# Replacements in an antibody Fv modelled against Rpo11

The target is the DNA-directed RNA polymerase subunit Rpo11 from Pyrobaculum aerophilum: MSPVLRLEILKLDDKYLELKAKGETYTLFSPLVEYLSNDPDVEYVQFDVDHPLQENAYFKLKVKRGNPLEAIQRAVNAILSDLEELERGFFS

The starting binder is an antibody Fv with heavy-chain and light-chain variable domains: VH: EVQLVQSGAEVKKPGESLKISCKGSGYDFTSYNIGWVRQMPGKGLEWMGDIYSFLGLTYYSEKFKVQVTISADKSISTAYLQWSSLKASDTAMYYCARPKGPGDGYFAYWGQGTLVTVSS VL: DIVMTQTPLSLSVTPGQPASISCRSSQSLLKSDGTYNLHWYLQKPGQSPQLLIYEASNRFEGVPDRFSGSGSGTDFTLKISRVEAEDVGVYYCMQGKEGPPTFGQGTKVEIK

The two are predicted to dock like this:
């Protein structure tokens, strides 16, 4: 059974995205932030959680070129590609 | 060919629940958002919200945020618009639409529309 | 929210004559890449909206070249060089730059 994610876009314009996440979502965003931070079209990426109970988390992304949802799609594709390469390496 | 096919017309009473659908074909469904647009009888177009199924992201108009739920089932390439308790004022045509490229701020492909009539 | 204002709200045109529809936004629609986040749709009677022009001036696939878009900043225009019977319907402008996407109130184009 897949976990249920509760993600809401708080702000979206042509260069900026802000998301709100409820519940335990840290592990889902860690690789995303890492890949986006290395994307040359990304100006800024940040993931913060509310203290003390960690009930809400906030993801903020600003891009230099394109739009923020395209940047997320590229990062997701890169993560998936890296996982496929690891899978092949295990066979050898 | 990109196609969006919506569920058929609905006639409902106030207080009833409803879930209408929009099935995408001819493209990778998870790579693009689907938006929902309302058109009240004789009125213009109103954006209600978008869903990006690849992460379950939703973006709602403040007007519609507490009135509807937007969801998707990636396994059958289908987006949904749902009411828990319909009102007569929900009588409208509802369109789903997809942008030209992922995350573009405009809709290039439109469903045929689902007419929802809510009357006592 | 960015308010989109269309003029005129209704337009009656003799076949073969030009038509022009204005759209004004409450804020600049300029993107950092020099393009404008302003788009035009046509809704023919009894049909779904269809995209005509994206990013102010680009015709979508299959749109006849009698349709053209222009403008900058907050002022944009859709032109039909020779109106044909199939062009009747309601024309909408739309911005997708900031906040919720918003549409103009529509311009009904009829043949007289």
């Amino acid at each position: 059974m897949s976990p249920v994610l509760r993600l809401e876009i708080l702000k979206l314009d042509d260069k900026y995205l802000e998301l709100k996440a409820k519940g335990e979502t840290y592990t889902l965003f860690s690789p995303l932030v890492e890949y986006l931070s290395n994307d040359p079209d990304v100006e800024y990426v940040q993931f913060d959680v509310d203290h003390p109970l960690q009930e809400n988390a906030y993801f903020k992304l600003k891009v230099k070129r394109g739009n923020p949802l395209e940047a997320i799609q590229r990062a997701v594709n890169a993560i998936l590609s890296d996982l496929e390469e690891l899978e092949r390496g295990f066979f050898s | 060919e990109v196609q969006l096919v919506q569920s058929g017309a609905e006639v409902k009473k106030p207080g009833e629940s409803l879930k209408i659908s929009c099935k995408g074909s001819g493209y990778d469904f998870t790579s693009y958002n689907i938006g929902w647009v309302r058109q009240m009888p004789g009125k213009g177009l109103e954006w209600m919200g978008d869903i990006y199924s690849f992460l379950g992201l939703t973006y709602y108009s403040e007007k519609f945020k507490v009135q509807v739920t937007i969801s998707a089932d990636k396994s059958i390439s289908t987006a949904y618009l749902q009411w828990s308790s319909l009102k007569a004022s929900d009588t409208a045509m509802y369109y789903c639409a997809r942008p030209k490229g992922p995350g573009d701020g405009y809709f290039a492909y439109w469903g045929q529309g689902t007419l929802v009539t809510v009357s006592s | 929210d960015i308010v989109m204002t269309q003029t005129p709200l209704s337009l009656s045109v003799t076949p073969g004559q030009p038509a022009s529809i204005s759209c004004r936004s409450s804020q600049s629609l300029l993107k950092s890449d020099g393009t404008y986040n302003l788009h035009w749709y046509l809704q023919k009677p009894g049909q779904s909206p269809q995209l005509l022009i994206y990013e102010a001036s680009n015709r979508f696939e299959g749109v006849p070249d009698r349709f053209s878009g222009s403008g900058s900043g907050t002022d944009f225009t859709l032109k039909i060089s020779r109106v044909e019977a199939e062009d009747v319907g309601v024309y909408y402008c739309m911005q997708g730059k900031e906040g919720p996407p918003t549409f103009g109130q529509g311009t009904k184009v009829e043949i007289k």

Numbering runs sequentially along each chain and follows no antibody scheme. The target site comprises strand residues L7, E8, I9, L12, D13 and L19, helix residues L28, L69, E70, I72, Q73 and V76, and loop residues D14, K15, K64 and N67.

All structures and effects on binding here come from computer prediction, with no laboratory measurement. Each variant is built on the current lead, the best design so far. Initially that is the starting Fv, which has no reliable placement on the target.

## Heavy-chain F54K and G103Y, light-chain K97I

How does predicted affinity change with these replacements?

Prediction: It falls. Together they trade a ring for a charge in CDR-H2, add a ring to CDR-H3 and remove a charge from CDR-L3. Neither design has a dependable pose, so contacts cannot explain the loss.

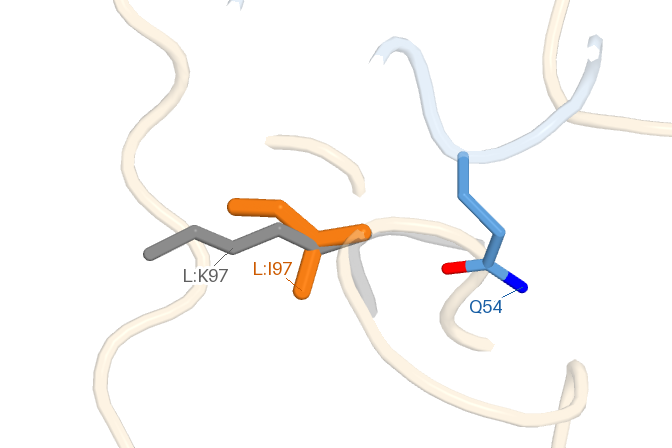
Light-chain K97I is shown near target Q54, with the old binder laid onto the new pose, the old side chain gray, the new one orange and target residues blue. These views use one predicted model apiece and draw its polar contacts as dashes; the description keeps to bonds found in a majority of the models.

## Heavy-chain P102Y

Would ordering heavy-chain P102Y give a better binder than the current lead?

Prediction: No, a worse one is expected. Tyrosine adds bulk to CDR-H3 and frees a backbone that proline restricts, but the placement is too uncertain to say whether either matters.

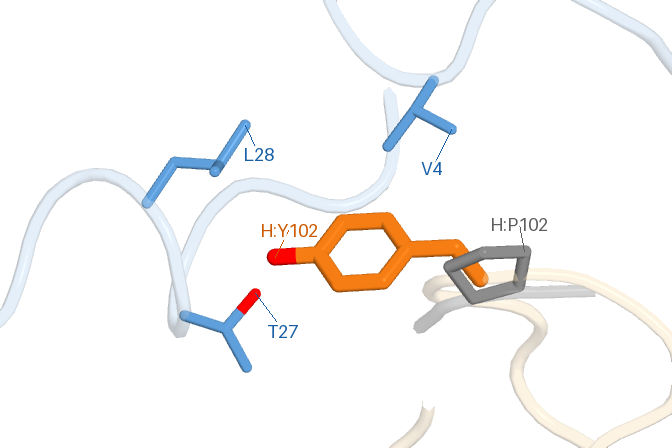
Heavy-chain P102Y is shown with target V4, T27 and L28, the old binder overlaid on the new pose.

## Heavy-chain L57I and G105M, light-chain K97I

Does this combination weaken or strengthen binding?

Prediction: It weakens modelled binding. The new side chains in CDR-H2, CDR-H3 and CDR-L3 are all hydrophobic, yet the Fv still finds no settled position, and no single replacement can be blamed.

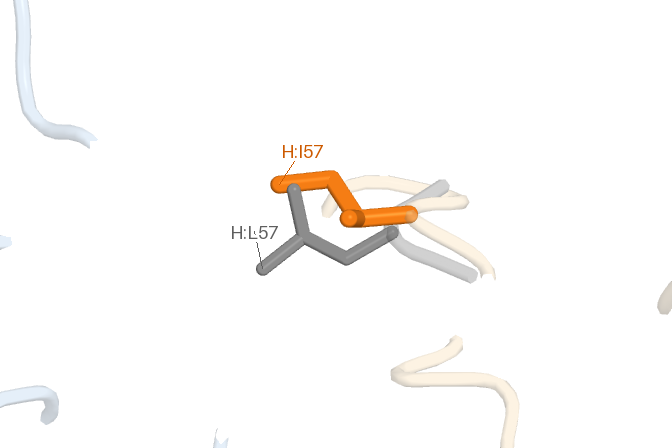
Heavy-chain L57I is shown with the old binder overlaid on the new pose and no target residue near enough to draw.

## Light-chain K97L

Would one anticipate light-chain K97L to bind less well than the current lead?

Prediction: No, comparable binding is anticipated. Exchanging this CDR-L3 charge for a hydrophobic side chain leaves the pose unresolved. The starting Fv remains the current lead.

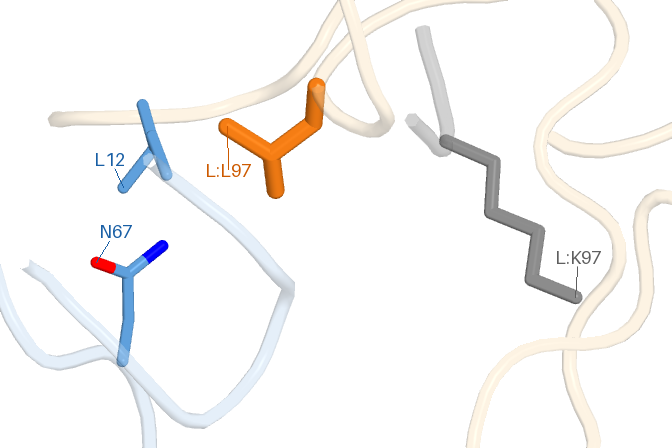
Light-chain K97L appears with target L12 and N67, the old binder overlaid on the new pose.

## Heavy-chain G56L

Is the heavy-chain G56L version a better binder than the current lead?

Prediction: Yes, it is predicted to be better, and it becomes the current lead. A defined pose emerges, with neighboring heavy-chain L57 resting against target L7 and I9. The new leucine itself only grazes target L7, so direct contact explains little. Replacing a flexible glycine may instead steer CDR-H2 toward a shape that suits the target strand.

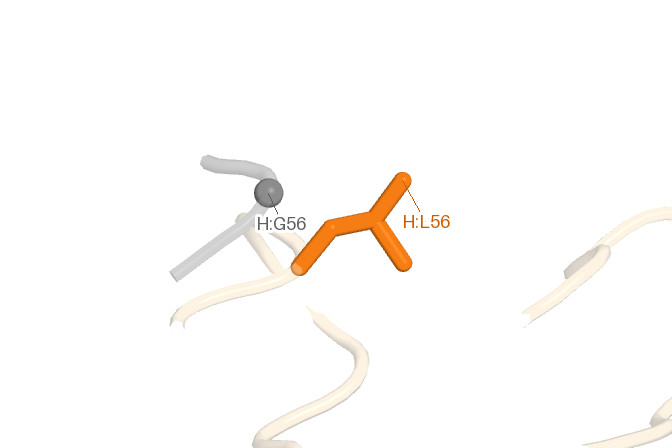
Heavy-chain G56L is shown with no target residue close enough to draw.

## Heavy-chain L57I and G105L, light-chain E98Q

Can this variant out-bind the current lead?

Prediction: Yes, as modelled it can, and all three replacements carry forward. Heavy-chain I57 keeps the contact with target L7 and I9. Heavy-chain L105 reaches target L12, where glycine offers no steady contact, and the backbone of heavy-chain P102 gains a hydrogen bond to target N67.

Light-chain Q98 lies against target D13, as the glutamate does, but without bringing negative charges together. Added hydrophobic packing and relief of repulsion are both plausible causes, though their shares cannot be separated.

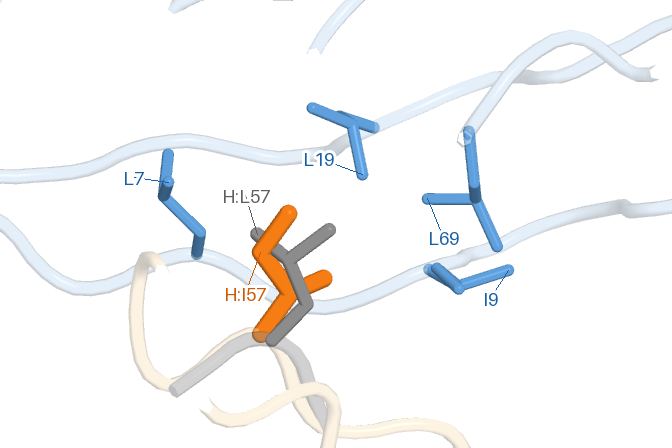
Heavy-chain L57I is shown with target L7, I9, L19 and L69.

## Heavy-chain Y52I and Y59L

What happens to predicted affinity with this pair?

Prediction: It falls. In the current lead, heavy-chain Y52 covers target I9 and L69, while heavy-chain Y59 covers target I9 and L12. The isoleucine retains only L69, and the leucine meets L7, I9 and L19 as the pose shifts.

Despite new hydrogen bonds to target Q73, heavy-chain F54, L55 and I57 lose their respective contacts with target I72, L7 and I9. The tyrosines may help keep the whole CDR-H2 loop in register.

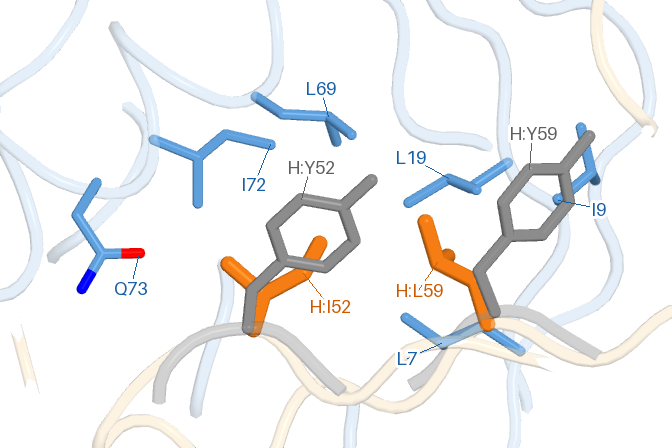
Heavy-chain Y52I and Y59L appear with target L7, I9, L19, L69, I72 and Q73, the old binder overlaid on the new pose.

## Light-chain K97Y and G99S

Would ordering this variant give a better binder?

Prediction: No, a far worse one is expected. In the current lead, light-chain K97 and G99 form backbone-to-backbone hydrogen bonds with target D14 and L12, respectively. Neither new residue holds a steady contact, and the heavy chain also loses contacts with target I72, N67 and L12.

Backbone bonds depend on loop shape, so a bulky ring, the loss of glycine's flexibility, or both may pull CDR-L3 out of alignment.

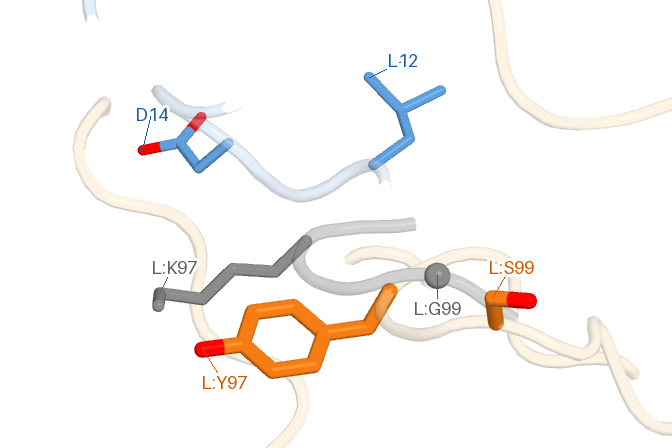
Light-chain K97Y and G99S are shown with target L12 and D14.

## Heavy-chain F54Y, I57V and Y59Q

Do these replacements weaken or strengthen binding?

Prediction: They greatly weaken computed binding, and the pose becomes unreliable. In the current lead, these CDR-H2 residues together cover target I72, L7, I9 and L12. Each replacement is smaller or more polar, which probably suits that hydrophobic surface poorly, although none is tested alone.

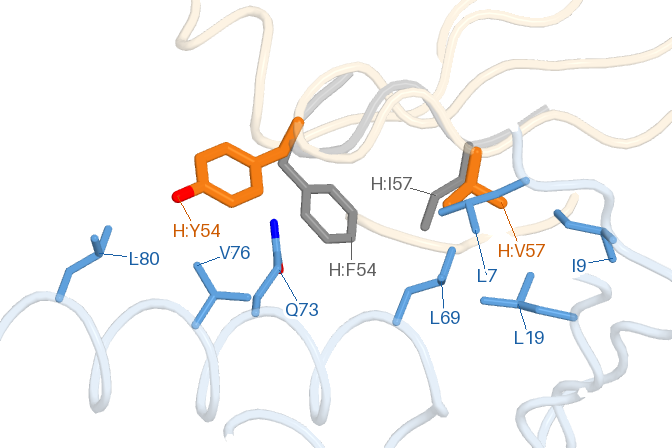
Heavy-chain I57V and F54Y appear with target L7, I9, L19, L69, Q73, V76 and L80.

## Heavy-chain Y106F and F107Y

Would one anticipate this variant to bind less well than the current lead?

Prediction: No, better binding is anticipated, and it becomes the current lead. Neither CDR-H3 position touches the target steadily before or after, so contacts do not explain the gain. Moving a hydroxyl between adjacent rings might alter how the loop sits within the Fv.

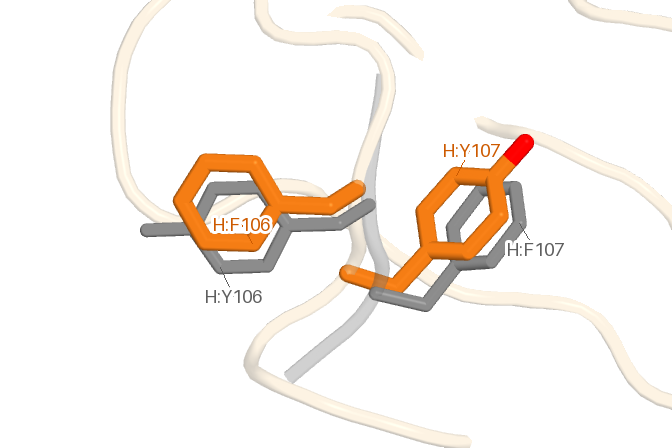
Heavy-chain Y106F and F107Y are shown with no target residue near enough to draw.

## Heavy-chain L56G and K100R, light-chain K97V

Is this version a better binder than the current lead?

Prediction: No, it is predicted to be poorer. Little changes locally: heavy-chain G56 still brushes target L7, heavy-chain position 100 still lacks a steady contact, and light-chain V97 keeps the backbone bond to target D14.

Elsewhere, new hydrogen bonds form, but heavy-chain L105 leaves target L12 and heavy-chain F54 moves from target I72 to L80. Restoring glycine may loosen CDR-H2, which would fit the earlier gain from G56L, though the other replacements could contribute.

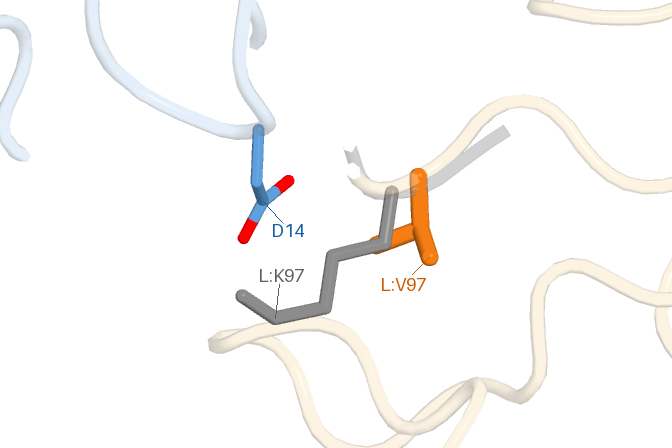
Light-chain K97V is shown with target D14.

## Heavy-chain P102S, light-chain Q98E

Can this variant out-bind the current lead?

Prediction: No, its computed binding falls short. Heavy-chain S102 only skims target N67, E70 and Q73, without the backbone bond that proline makes to N67. Light-chain E98 returns a negative charge beside target D13, and light-chain K31 and K97 lose their contacts with target D14. Repulsion and a looser CDR-H3 are both reasonable suspects.

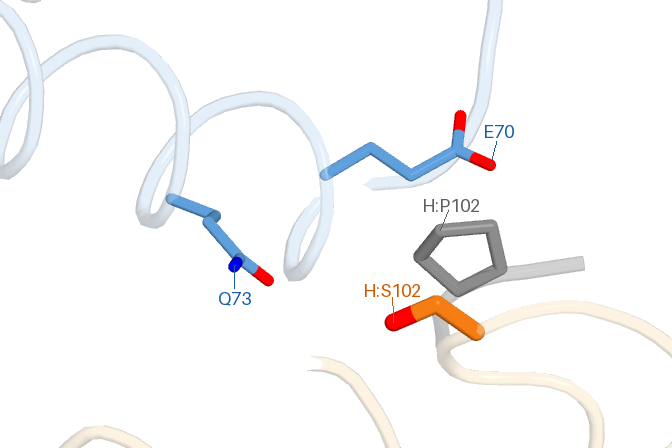
Heavy-chain P102S is shown with target E70 and Q73.

## Heavy-chain Y52M and F54W

How does predicted affinity respond to these replacements?

Prediction: It falls. Heavy-chain M52 preserves the tyrosine's contacts with target I9 and L69. Heavy-chain W54 keeps target L69 and Q73 but loses I72, and neighboring heavy-chain L55 leaves target L7. Tryptophan may be too large to sit against the helix as phenylalanine does, though methionine's flexibility could also carry a cost.

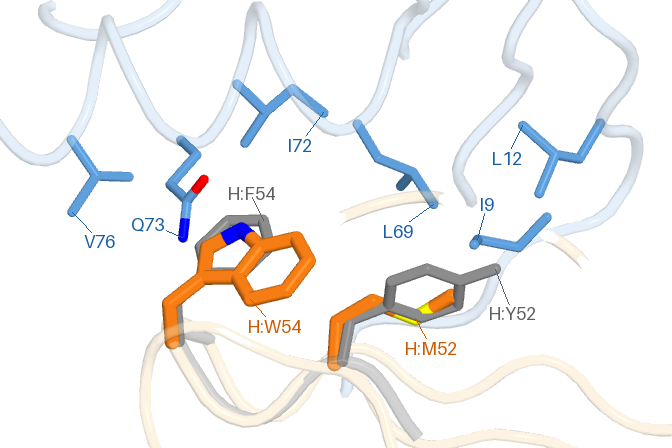
Heavy-chain F54W and Y52M appear with target I9, L12, L69, I72, Q73 and V76.

## Heavy-chain Y59F

Would ordering heavy-chain Y59F give a better binder?

Prediction: No, a far worse one is expected, with no trustworthy pose. The tyrosine lies against target I9 and L12, and only its hydroxyl is removed, so those packing contacts do not explain the loss. Since the variants carrying leucine or glutamine here also fare worse, the position may need ring and hydroxyl together.

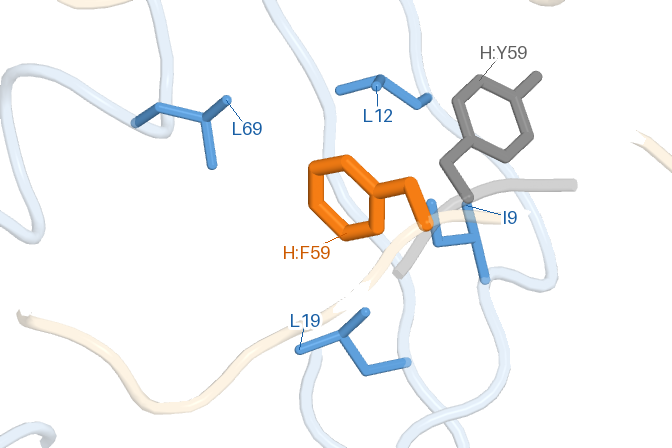
Heavy-chain Y59F is shown with target I9, L12, L19 and L69.

## Heavy-chain D28T and D104E

Does this pair weaken or strengthen binding?

Prediction: Neither; modelled binding is about steady, and the current lead stays. Heavy-chain position 28 in CDR-H1 has no lasting target contact either way, and heavy-chain D104E gives up only a faint touch on target N67. The salt bridge from heavy-chain framework residue K65 to target E8 also disappears, suggesting that it is dispensable.

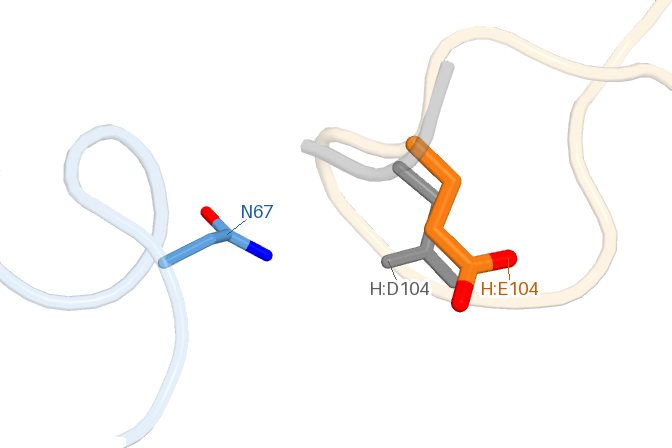
Heavy-chain D104E is shown with target N67.

## Heavy-chain P102S, light-chain K97V

Would one anticipate this variant to bind less well than the current lead?

Prediction: Yes, weaker binding is anticipated. Light-chain V97 keeps the backbone bond to target D14, and light-chain S32 gains hydrogen bonds to target D14 and K15. However, heavy-chain S102 again lacks the bond to target N67, and heavy-chain F54 loses target I72. Proline may hold CDR-H3 in a useful shape, but each replacement also occurs in another losing variant, so the cause stays open.

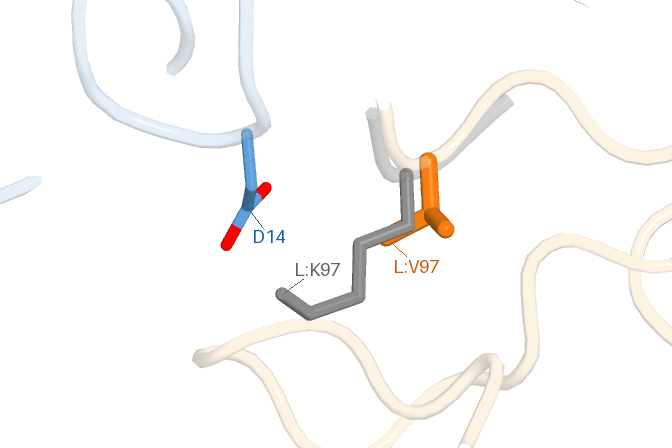
Light-chain K97V appears beside target D14.

## Heavy-chain I57F and L105V

Is this version a better binder than the current lead?

Prediction: No, it is predicted to be far poorer. Heavy-chain F57 keeps target L7 and I9 and also reaches L19, L69 and I72, while light-chain K97 gains a salt bridge to target D14. The shorter heavy-chain V105, however, loses target L12. That loss, crowding by the new ring, or both may outweigh the added contacts.

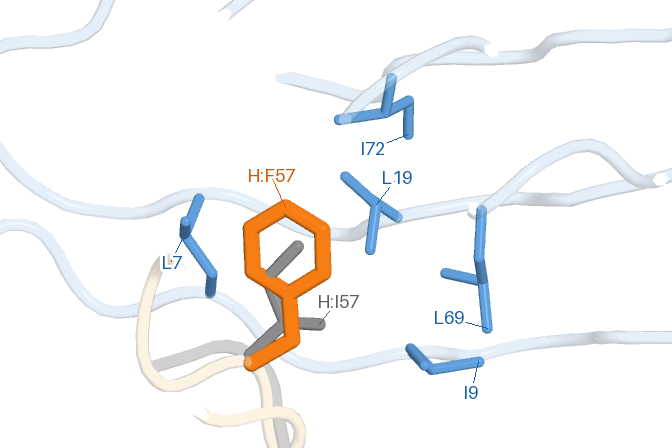
Heavy-chain I57F is shown with target L7, I9, L19, L69 and I72.

## The overall best design

The best design carries heavy-chain G56L, L57I, G105L, Y106F and F107Y with light-chain E98Q. Its predicted binding is far better than that of the starting Fv, although the modelled interface is only moderately confident.

Its sequence is: VH: EVQLVQSGAEVKKPGESLKISCKGSGYDFTSYNIGWVRQMPGKGLEWMGDIYSFLLITYYSEKFKVQVTISADKSISTAYLQWSSLKASDTAMYYCARPKGPGDLFYAYWGQGTLVTVSS VL: DIVMTQTPLSLSVTPGQPASISCRSSQSLLKSDGTYNLHWYLQKPGQSPQLLIYEASNRFEGVPDRFSGSGSGTDFTLKISRVEAEDVGVYYCMQGKQGPPTFGQGTKVEIK

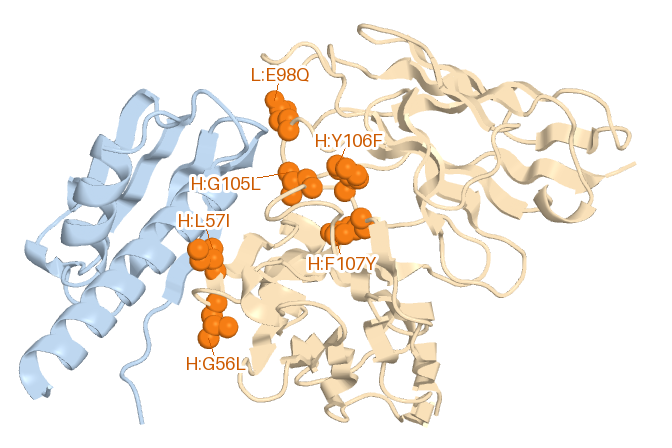
The whole final complex is shown with the target pale blue, the binder pale orange and the side chains that differ from the start as orange spheres.

## What this target wants from a binder

The predictions favor a hydrophobic CDR-H2 spanning the target's strand and helix surfaces. Heavy-chain Y52 and F54 supply rings against target I9, L69, I72 and Q73, while aliphatic heavy-chain L55 and I57 together cover target L7, I9, L28 and V76. Heavy-chain T58 pairs its backbone with target L7 and I9. Single replacements give the clearest support to heavy-chain tyrosine at 59, against target I9 and L12, and to leucine over glycine at heavy-chain 56.

In CDR-H3, the favored heavy-chain residues are proline at 102, bonding through its backbone to target N67, and leucine at 105, long enough to reach target L12. The heavy-chain F106 and Y107 pair appears to help indirectly. Light-chain K97 and G99 provide backbone bonds to target D14 and L12, neutral light-chain Q98 sits beside target D13, and light-chain K31 and S32 rest on target D14 and K15. The evidence for these positions comes from grouped replacements or contacts alone, so it is less certain.

The predictions argue against placing an acid beside target D13, shortening heavy-chain L105, altering the CDR-H2 aromatics, or enlarging light-chain 97 and 99 together. They favor preserving loop shape and existing packing over simply adding contacts.